# Fitting a helical minibinder to a Hyphomicrobiales transglutaminase

How can a small protein cover a patch of tryptophan and isoleucine when lysine, arginine and polar amides crowd around it? Nonpolar side chains favor burial, while their charged and polar neighbors need either water or a partner. This was the problem posed by a stretch of helix and its adjoining loops on our target, a transglutaminase from Hyphomicrobiales.

The target sequence: MTITGKTSAPIGHVNFCRNNPTECKTSFSVDRAVKLSKSNWTQLININGHVNQSIRPITDKEQYRTEELWTYPASAGDCEDFALLKRRMLINVGWPETALLITVVREQNGNGHAVLTVRTDRGDLILDNQDPRILPWDQTPYHYIKRQAALHPATWTSIDDPR

The starting binder, 64 residues with two helices joined by a loop: HPSARQKRRMLRTFLDNFLHNFGMLMEIVRDEGDESTAESVRAALREFLRIFARFFRNLLRRLQ

The two are predicted to dock like this:
Amino acid sequence: MTITGKTSAPIGHVNFCRNNPTECKTSFSVDRAVKLSKSNWTQLININGHVNQSIRPITDKEQYRTEELWTYPASAGDCEDFALLKRRMLINVGWPETALLITVVREQNGNGHAVLTVRTDRGDLILDNQDPRILPWDQTPYHYIKRQAALHPATWTSIDDPR
Amino acid sequence: HPSARQKRRMLRTFLDNFLHNFGMLMEIVRDEGDESTAESVRAALREFLRIFARFFRNLLRRLQ
Repeated sequence: MTITGKTSAPIGHVNFCRNNPTECKTSFSVDRAVKLSKSNWTQLININGHVNQSIRPITDKEQYRTEELWTYPASAGDCEDFALLKRRMLINVGWPETALLITVVREQNGNGHAVLTVRTDRGDLILDNQDPRILPWDQTPYHYIKRQAALHPATWTSIDDPR
Repeated sequence: HPSARQKRRMLRTFLDNFLHNFGMLMEIVRDEGDESTAESVRAALREFLRIFARFFRNLLRRLQ
């Protein structure tokens, strides 16, 4: 996944950082991808599956106001809320923050969607609330727009996706 | 009450997810050099697929 330069943060993420300042204050000097192992691959599958199973996707009726509100979900949430929770849970079990990047994409129908990019020694893998498979980013049906910057969680960068 | 078509889609989706995640595990285990674990996992997969194929075929017959 090729990044091209600084871009604006989604308004929902700006609001999330305002409401949860400790989530967005840290800057990093070293950019780390994860080396996959039996143990951490199993952990990744379990966290992705647990969040996807435990949180109800919001209905179409509920959806029209959630793009401005990114929050940790209690029982239901939007795609951004799934990505936030998965990222927090992975950080809490020792995954490097610089490898866990919330990513904004377009669905084939033009709708916005959010996923979690996991940077690994085997490529950039995608945790998605809409697909239980953990796929390489370029095997997903999405057009990639922008993601969190690895060294600054409140900063966002554009993605070069010619597809 | 899912239809026969819906049940087939659910089973295919489950199988696709299992095989994808299992394939990554196999590659990781192979790269770590644990050939004994790789062989055991491969044998378990072979047996699972044999059982799954029989189960799926029987399910389709009952839904006709």

Every structure and every change in binding described here was computed, and none was measured. A script chose the replacements and made each variant from the best design so far, which we will call the template. At the outset, the model could not place the binder on the target with confidence.

1. N21→S, in the binder's first helix, made the design more likely to bind, by the model. A defined complex appeared, in which S21 lay against the target's I45 and made a backbone hydrogen bond to the target's W41. A backbone bond does not require serine, so the benefit may have come from a smaller side chain letting the helix approach. This variant became the template.

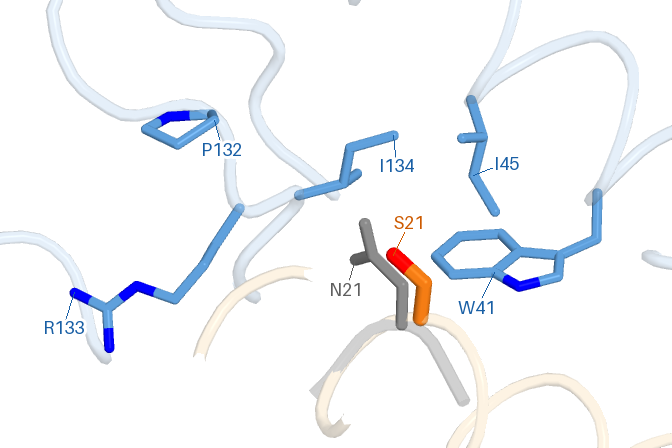
N21→S near target residues W41, I45 and P132 to I134, with the old side chain gray, the new one orange and the target's residues blue. In every panel, a dashed line is a polar contact in that particular model; some don't hold up in repeat predictions, and the text doesn't count them.

2. S21→K + E32→A scored far below the template and was discarded. The binder lost its reliable placement. A long, charged lysine may have fitted poorly beside the target's W41 and I45, while alanine could not keep the salt bridge from the binder's E32 to the target's K38. Either replacement, or both, could have been responsible.

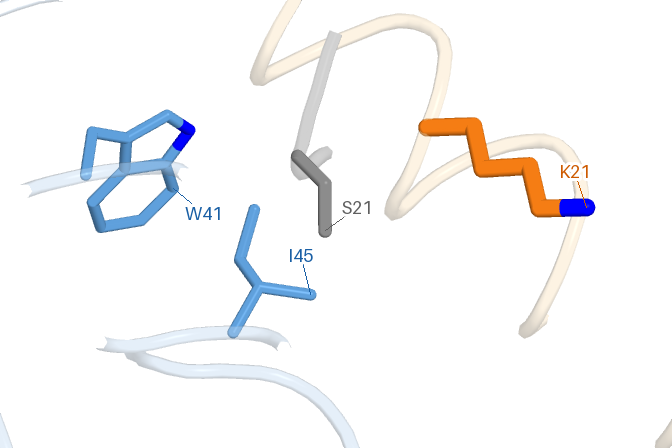
S21→K beside target W41 and I45, with the variant laid onto the earlier design's pose.

3. With H20→F, the design was predicted to bind more weakly. The binder's histidine had rested on the target loop at R133, I134 and L135, hydrogen bonding to the backbone of I134. Phenylalanine kept a ring but offered no polar atoms, which may explain why no convincing complex emerged. Histidine stayed.

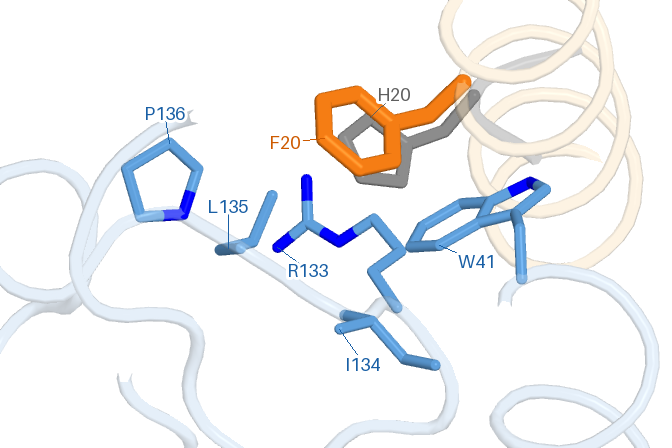
H20→F with target W41 and the loop from R133 to P136.

4. N17→S + V29→A scored above the template. On the first helix, N17 had touched the target's P132 and R133, whereas serine touched only P132. Alanine, like valine, lay against the target's K38. Elsewhere, the binder's E32 gained a hydrogen bond to that lysine's backbone and the binder's T37 came into contact with it, while H20 left the target's L135. Smaller side chains may have let the helix settle differently, though neither replacement was tested alone. Both were carried forward.

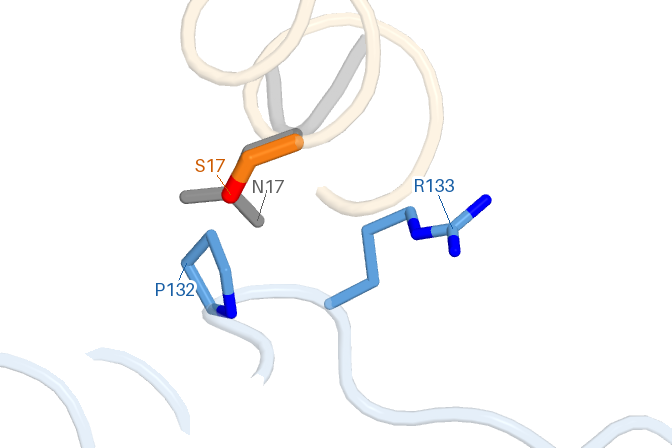
N17→S beside target P132 and R133.

5. H20→Y + S21→F was less likely to bind, by the model, and was dropped. Tyrosine kept the hydrogen bond to the backbone of target I134 and exchanged contact with R133 for W41 and L135. Phenylalanine kept serine's contacts and also reached the target's P132 and R133. Touching more of the target was therefore no guarantee of improvement. Perhaps two adjacent bulky rings were awkward to accommodate.

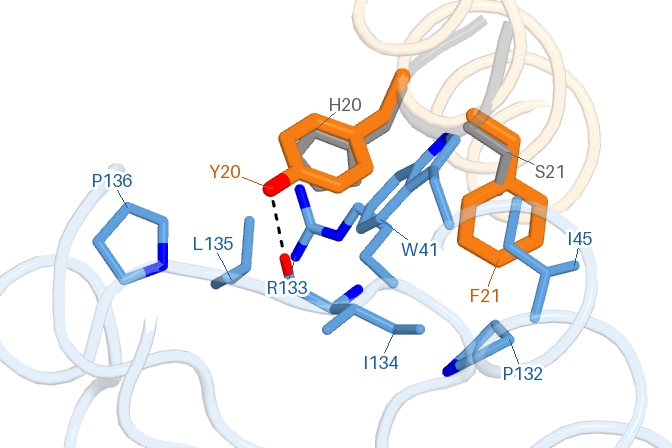
H20→Y + S21→F among target W41, I45 and P132 to P136.

6. L25→R + E32→N was predicted to bind far more weakly, so the template stood. The binder's L25 had nestled against the target's K38 and W41, and E32 had held K38 through packing, a salt bridge and a bond to its backbone. The variant had no dependable position. Adding a positive charge near that lysine while removing a negative one was plausibly costly, as was losing the leucine.

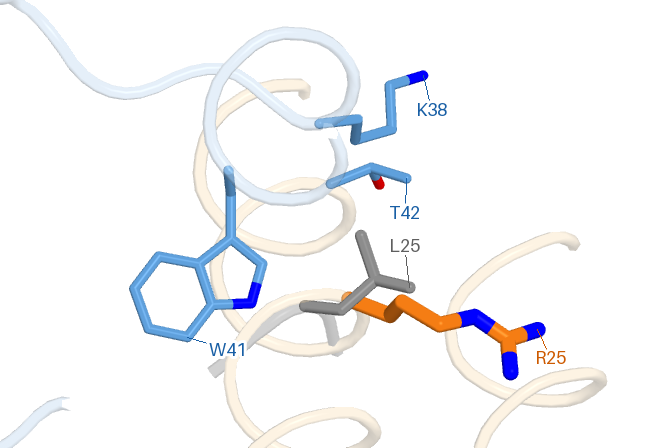
L25→R near target K38, W41 and T42, with the variant superimposed on the earlier design's pose.

7. Q6→E + F52→N scored about level with the template. Neither position, on the binder's first and second helix respectively, made lasting contact with the target before or after, which fitted the outcome. The replacements were not kept.

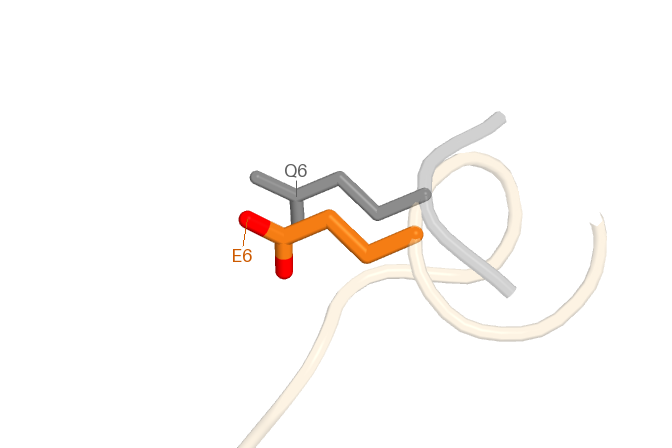
Q6→E, with no target residue close enough to be drawn.

8. L25→A left the design far less likely to bind, by the model. With the leucine that had met the target's K38 and W41 cut back to a methyl group, the binder could no longer be placed reliably. This single replacement added no charge, so it suggested that nonpolar bulk mattered here, covering the tryptophan ring and the lysine's hydrocarbon stem. Leucine was retained.

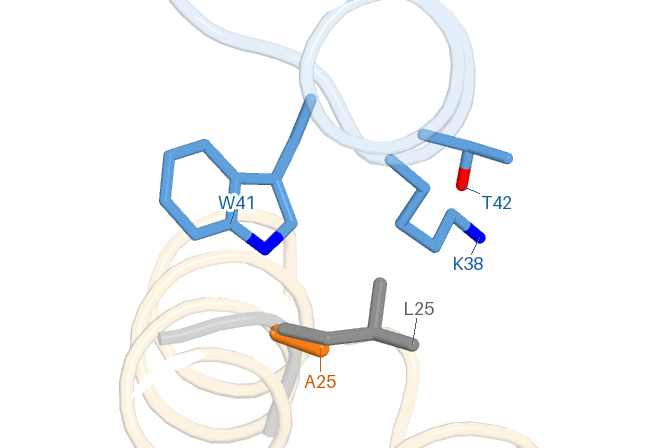
L25→A beside target K38, W41 and T42.

9. S17→G + L19→E left predicted binding essentially unchanged. Where serine had rested on the target's P132, glycine only grazed P132 and R133, and binder position 19 had no persistent target contact in either form. The serine's packing seemed to contribute little, and the template stayed as it was.

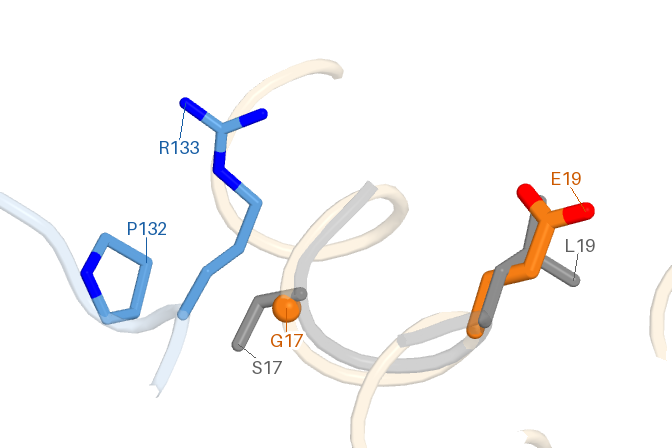
S17→G + L19→E with target P132 and R133.

10. D16→L was about as likely to bind as the template, by the model, and was not adopted. Aspartate and leucine alike merely brushed the target's R133. An acid near an arginine might look valuable, but this first-helix position was apparently too peripheral for its charge to matter.

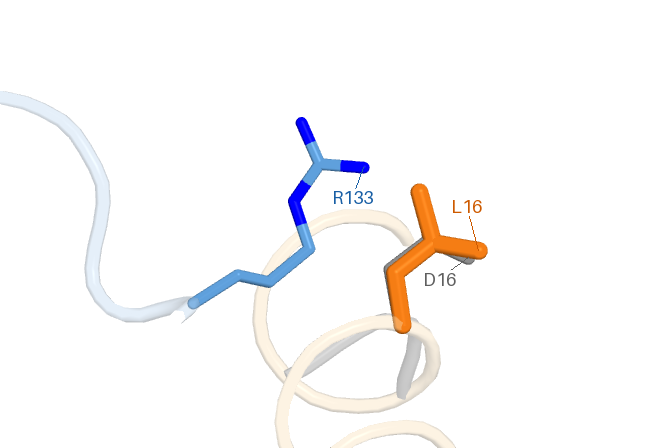
D16→L beside target R133.

11. H20→N + E32→D scored much the same as the template and was also set aside. Asparagine reproduced histidine's contacts with the target's R133 and I134, including the hydrogen bond to the backbone, as a compact polar group might. The shorter aspartate lost hold of the target's K38, as did the binder's I28 and A29, while the binder's M24 gained the target's L36 and R122. The salt bridge was thus dispensable in this setting, possibly because other contacts compensated.

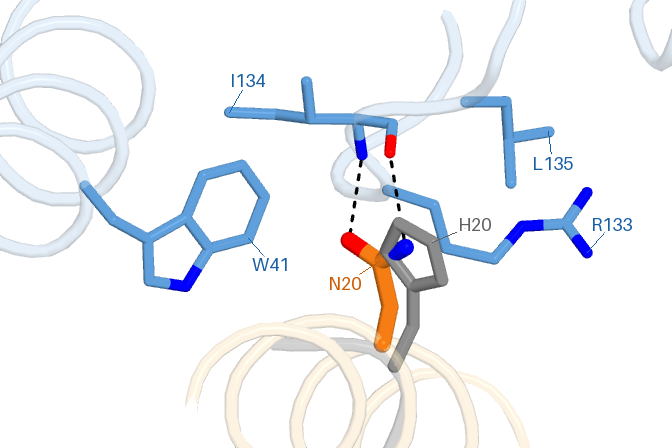
H20→N with target W41, R133, I134 and L135.

12. D34→E, in the binder's connecting loop, was predicted to bind far more tightly and became the template. Aspartate had formed a salt bridge with the target's K38, yet glutamate made no stable target contact. Around it, the binder's S36 gained a hydrogen bond to K38, and E32 lost its packing and backbone bond to that lysine. Farther away, the binder's S17 bonded to the backbone of target P132, and H20 shifted its packing from target I134 to L135. The loop may have rearranged and reseated the binder, but the contacts did not explain so large a gain.

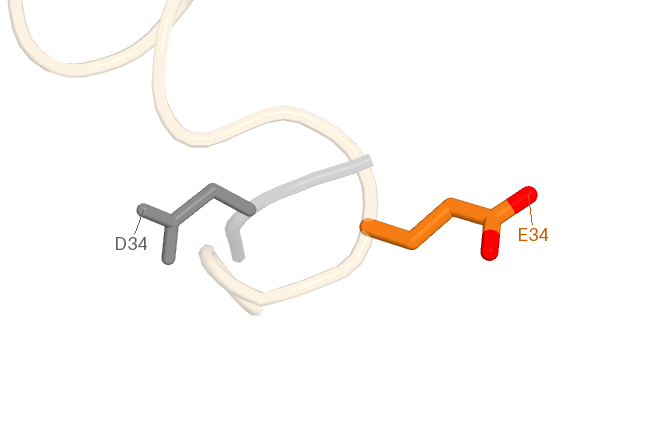
D34→E, with the old binder laid onto the new pose and no target residue near enough to be drawn.

13. S21→Y scored below the template. Tyrosine kept serine's contacts, added packing against the target's W41 and T42, and hydrogen bonded to T42. Other contacts shifted, however: binder S17 and F55 gained target R133 and H50 respectively, but S17 lost its bond to P132, and binder H20 and F52 lost target L135 and I45. The large ring seemed to win local contacts by disturbing the wider fit, so serine stayed.

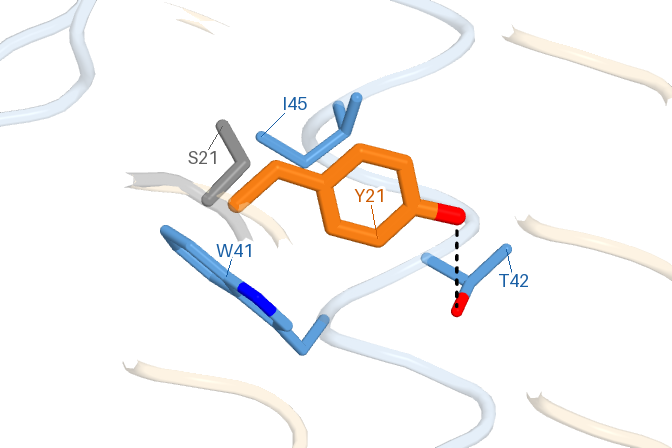
S21→Y beside target W41, T42 and I45.

14. S17→G, now on its own, made no appreciable difference to predicted binding. Glycine gave up the hydrogen bond to the target's P132 and only skimmed that loop. The binder's H20 moved from target L135 back to I134, and its F48 lost target I45. Even with a hydrogen bond to offer, serine appeared optional, though it remained in the template.

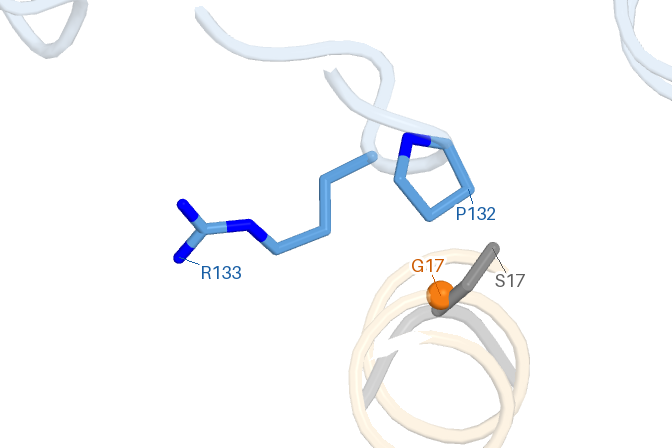
S17→G near target P132 and R133.

15. S21→T scored on a par with the template and was not taken up. Threonine preserved the backbone hydrogen bond to the target's W41 and the contact with I45, and added packing against W41, while the binder's E47 left the target's T42. There seemed to be room for an extra methyl group at a position where aromatic rings had fared worse.

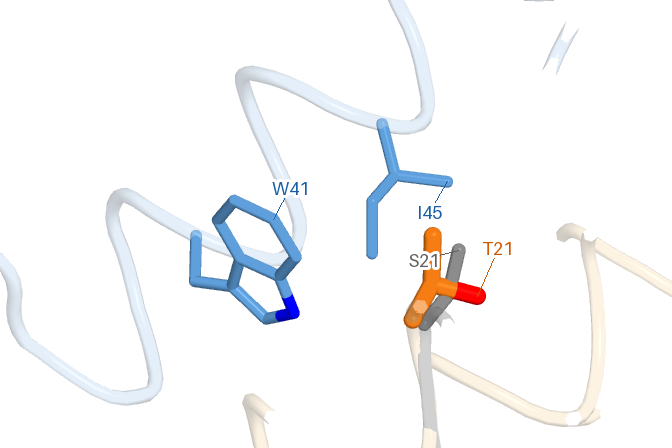
S21→T with target W41 and I45.

16. F48→Q + F52→L, on the second helix, was far less likely to bind, by the model. Both phenylalanines had lain against the target's I45. Their successors still did, and glutamine also touched and hydrogen bonded to the target's T42. The binder gained contacts with target I134, H50 and Q53, but its S17 came away from P132 and its S21 from I45. Poorer nonpolar cover of I45 was a plausible cause. The tolerance of F52→N in variant 7 pointed toward F48, but F52 had not been at the interface then, so the question stayed open. Both rings were kept.

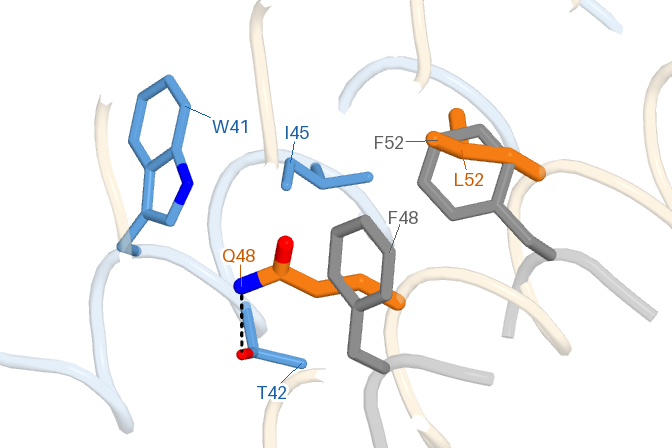
F48→Q + F52→L near target W41, T42 and I45.

17. T13→A + S17→N was predicted to bind about as tightly as the template, which was retained. Alanine scarcely reached the target's P132, where threonine had packed, and asparagine touched P132 and R133 without serine's hydrogen bond. The binder's F55 and N58 also lost some contacts with the target's N46 and Q53. That asparagine could return hinted that V29→A had mattered in variant 4, although no variant isolated it.

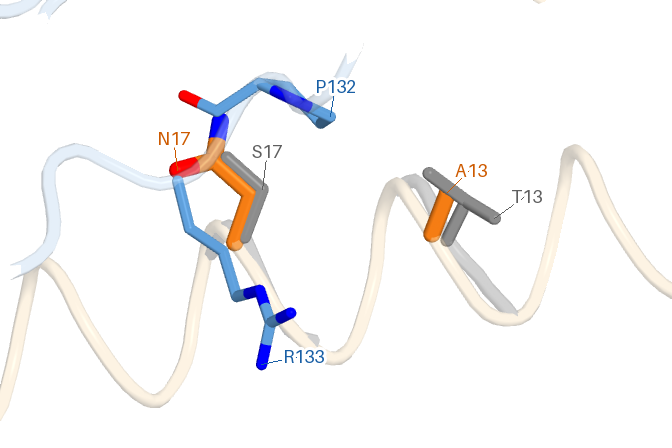
T13→A + S17→N beside target P132 and R133.

The best design overall was variant 12, carrying N17→S + N21→S + V29→A + D34→E. It scored far above the starting binder, and its interface was modelled with confidence.

Its sequence: HPSARQKRRMLRTFLDSFLHSFGMLMEIARDEGEESTAESVRAALREFLRIFARFFRNLLRRLQ

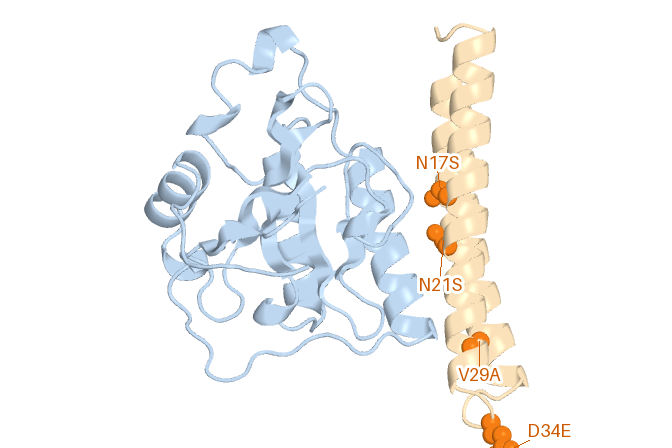
The whole final complex, with the target pale blue, the binder pale orange and the side chains that differ from the start as orange spheres.

So what did this target want from a binder? The predictions favored nonpolar cover for its W41, I45 and the stem of K38, supplied by M24, L25 and I28 on the binder's first helix and F48, F52 and F55 on the second. The evidence was clearest for L25, followed by F48 and F52 as a pair. Beside this core, they favored a small serine or threonine at binder position 21, and a compact hydrogen-bonding side chain at 20, histidine or probably asparagine, facing the backbone of target I134.

Polar partners lined the modelled rim. The binder's E32, S36 and S40 met the target's K38, its E27 and D31 paired with target R122, and its R54 and N58 bonded to target N46 and Q53, although most of these were never varied. Glutamate was strongly preferred to aspartate at binder position 34 despite making no lasting contact, while positions 16 and 17 were tolerant. The predictions argued against shrinking L25, giving up the F48 and F52 rings together, or putting phenylalanine at 20 or a bulky residue at 21. Less certainly, because those replacements came in pairs, they also disfavored a positive charge at binder position 21 or 25.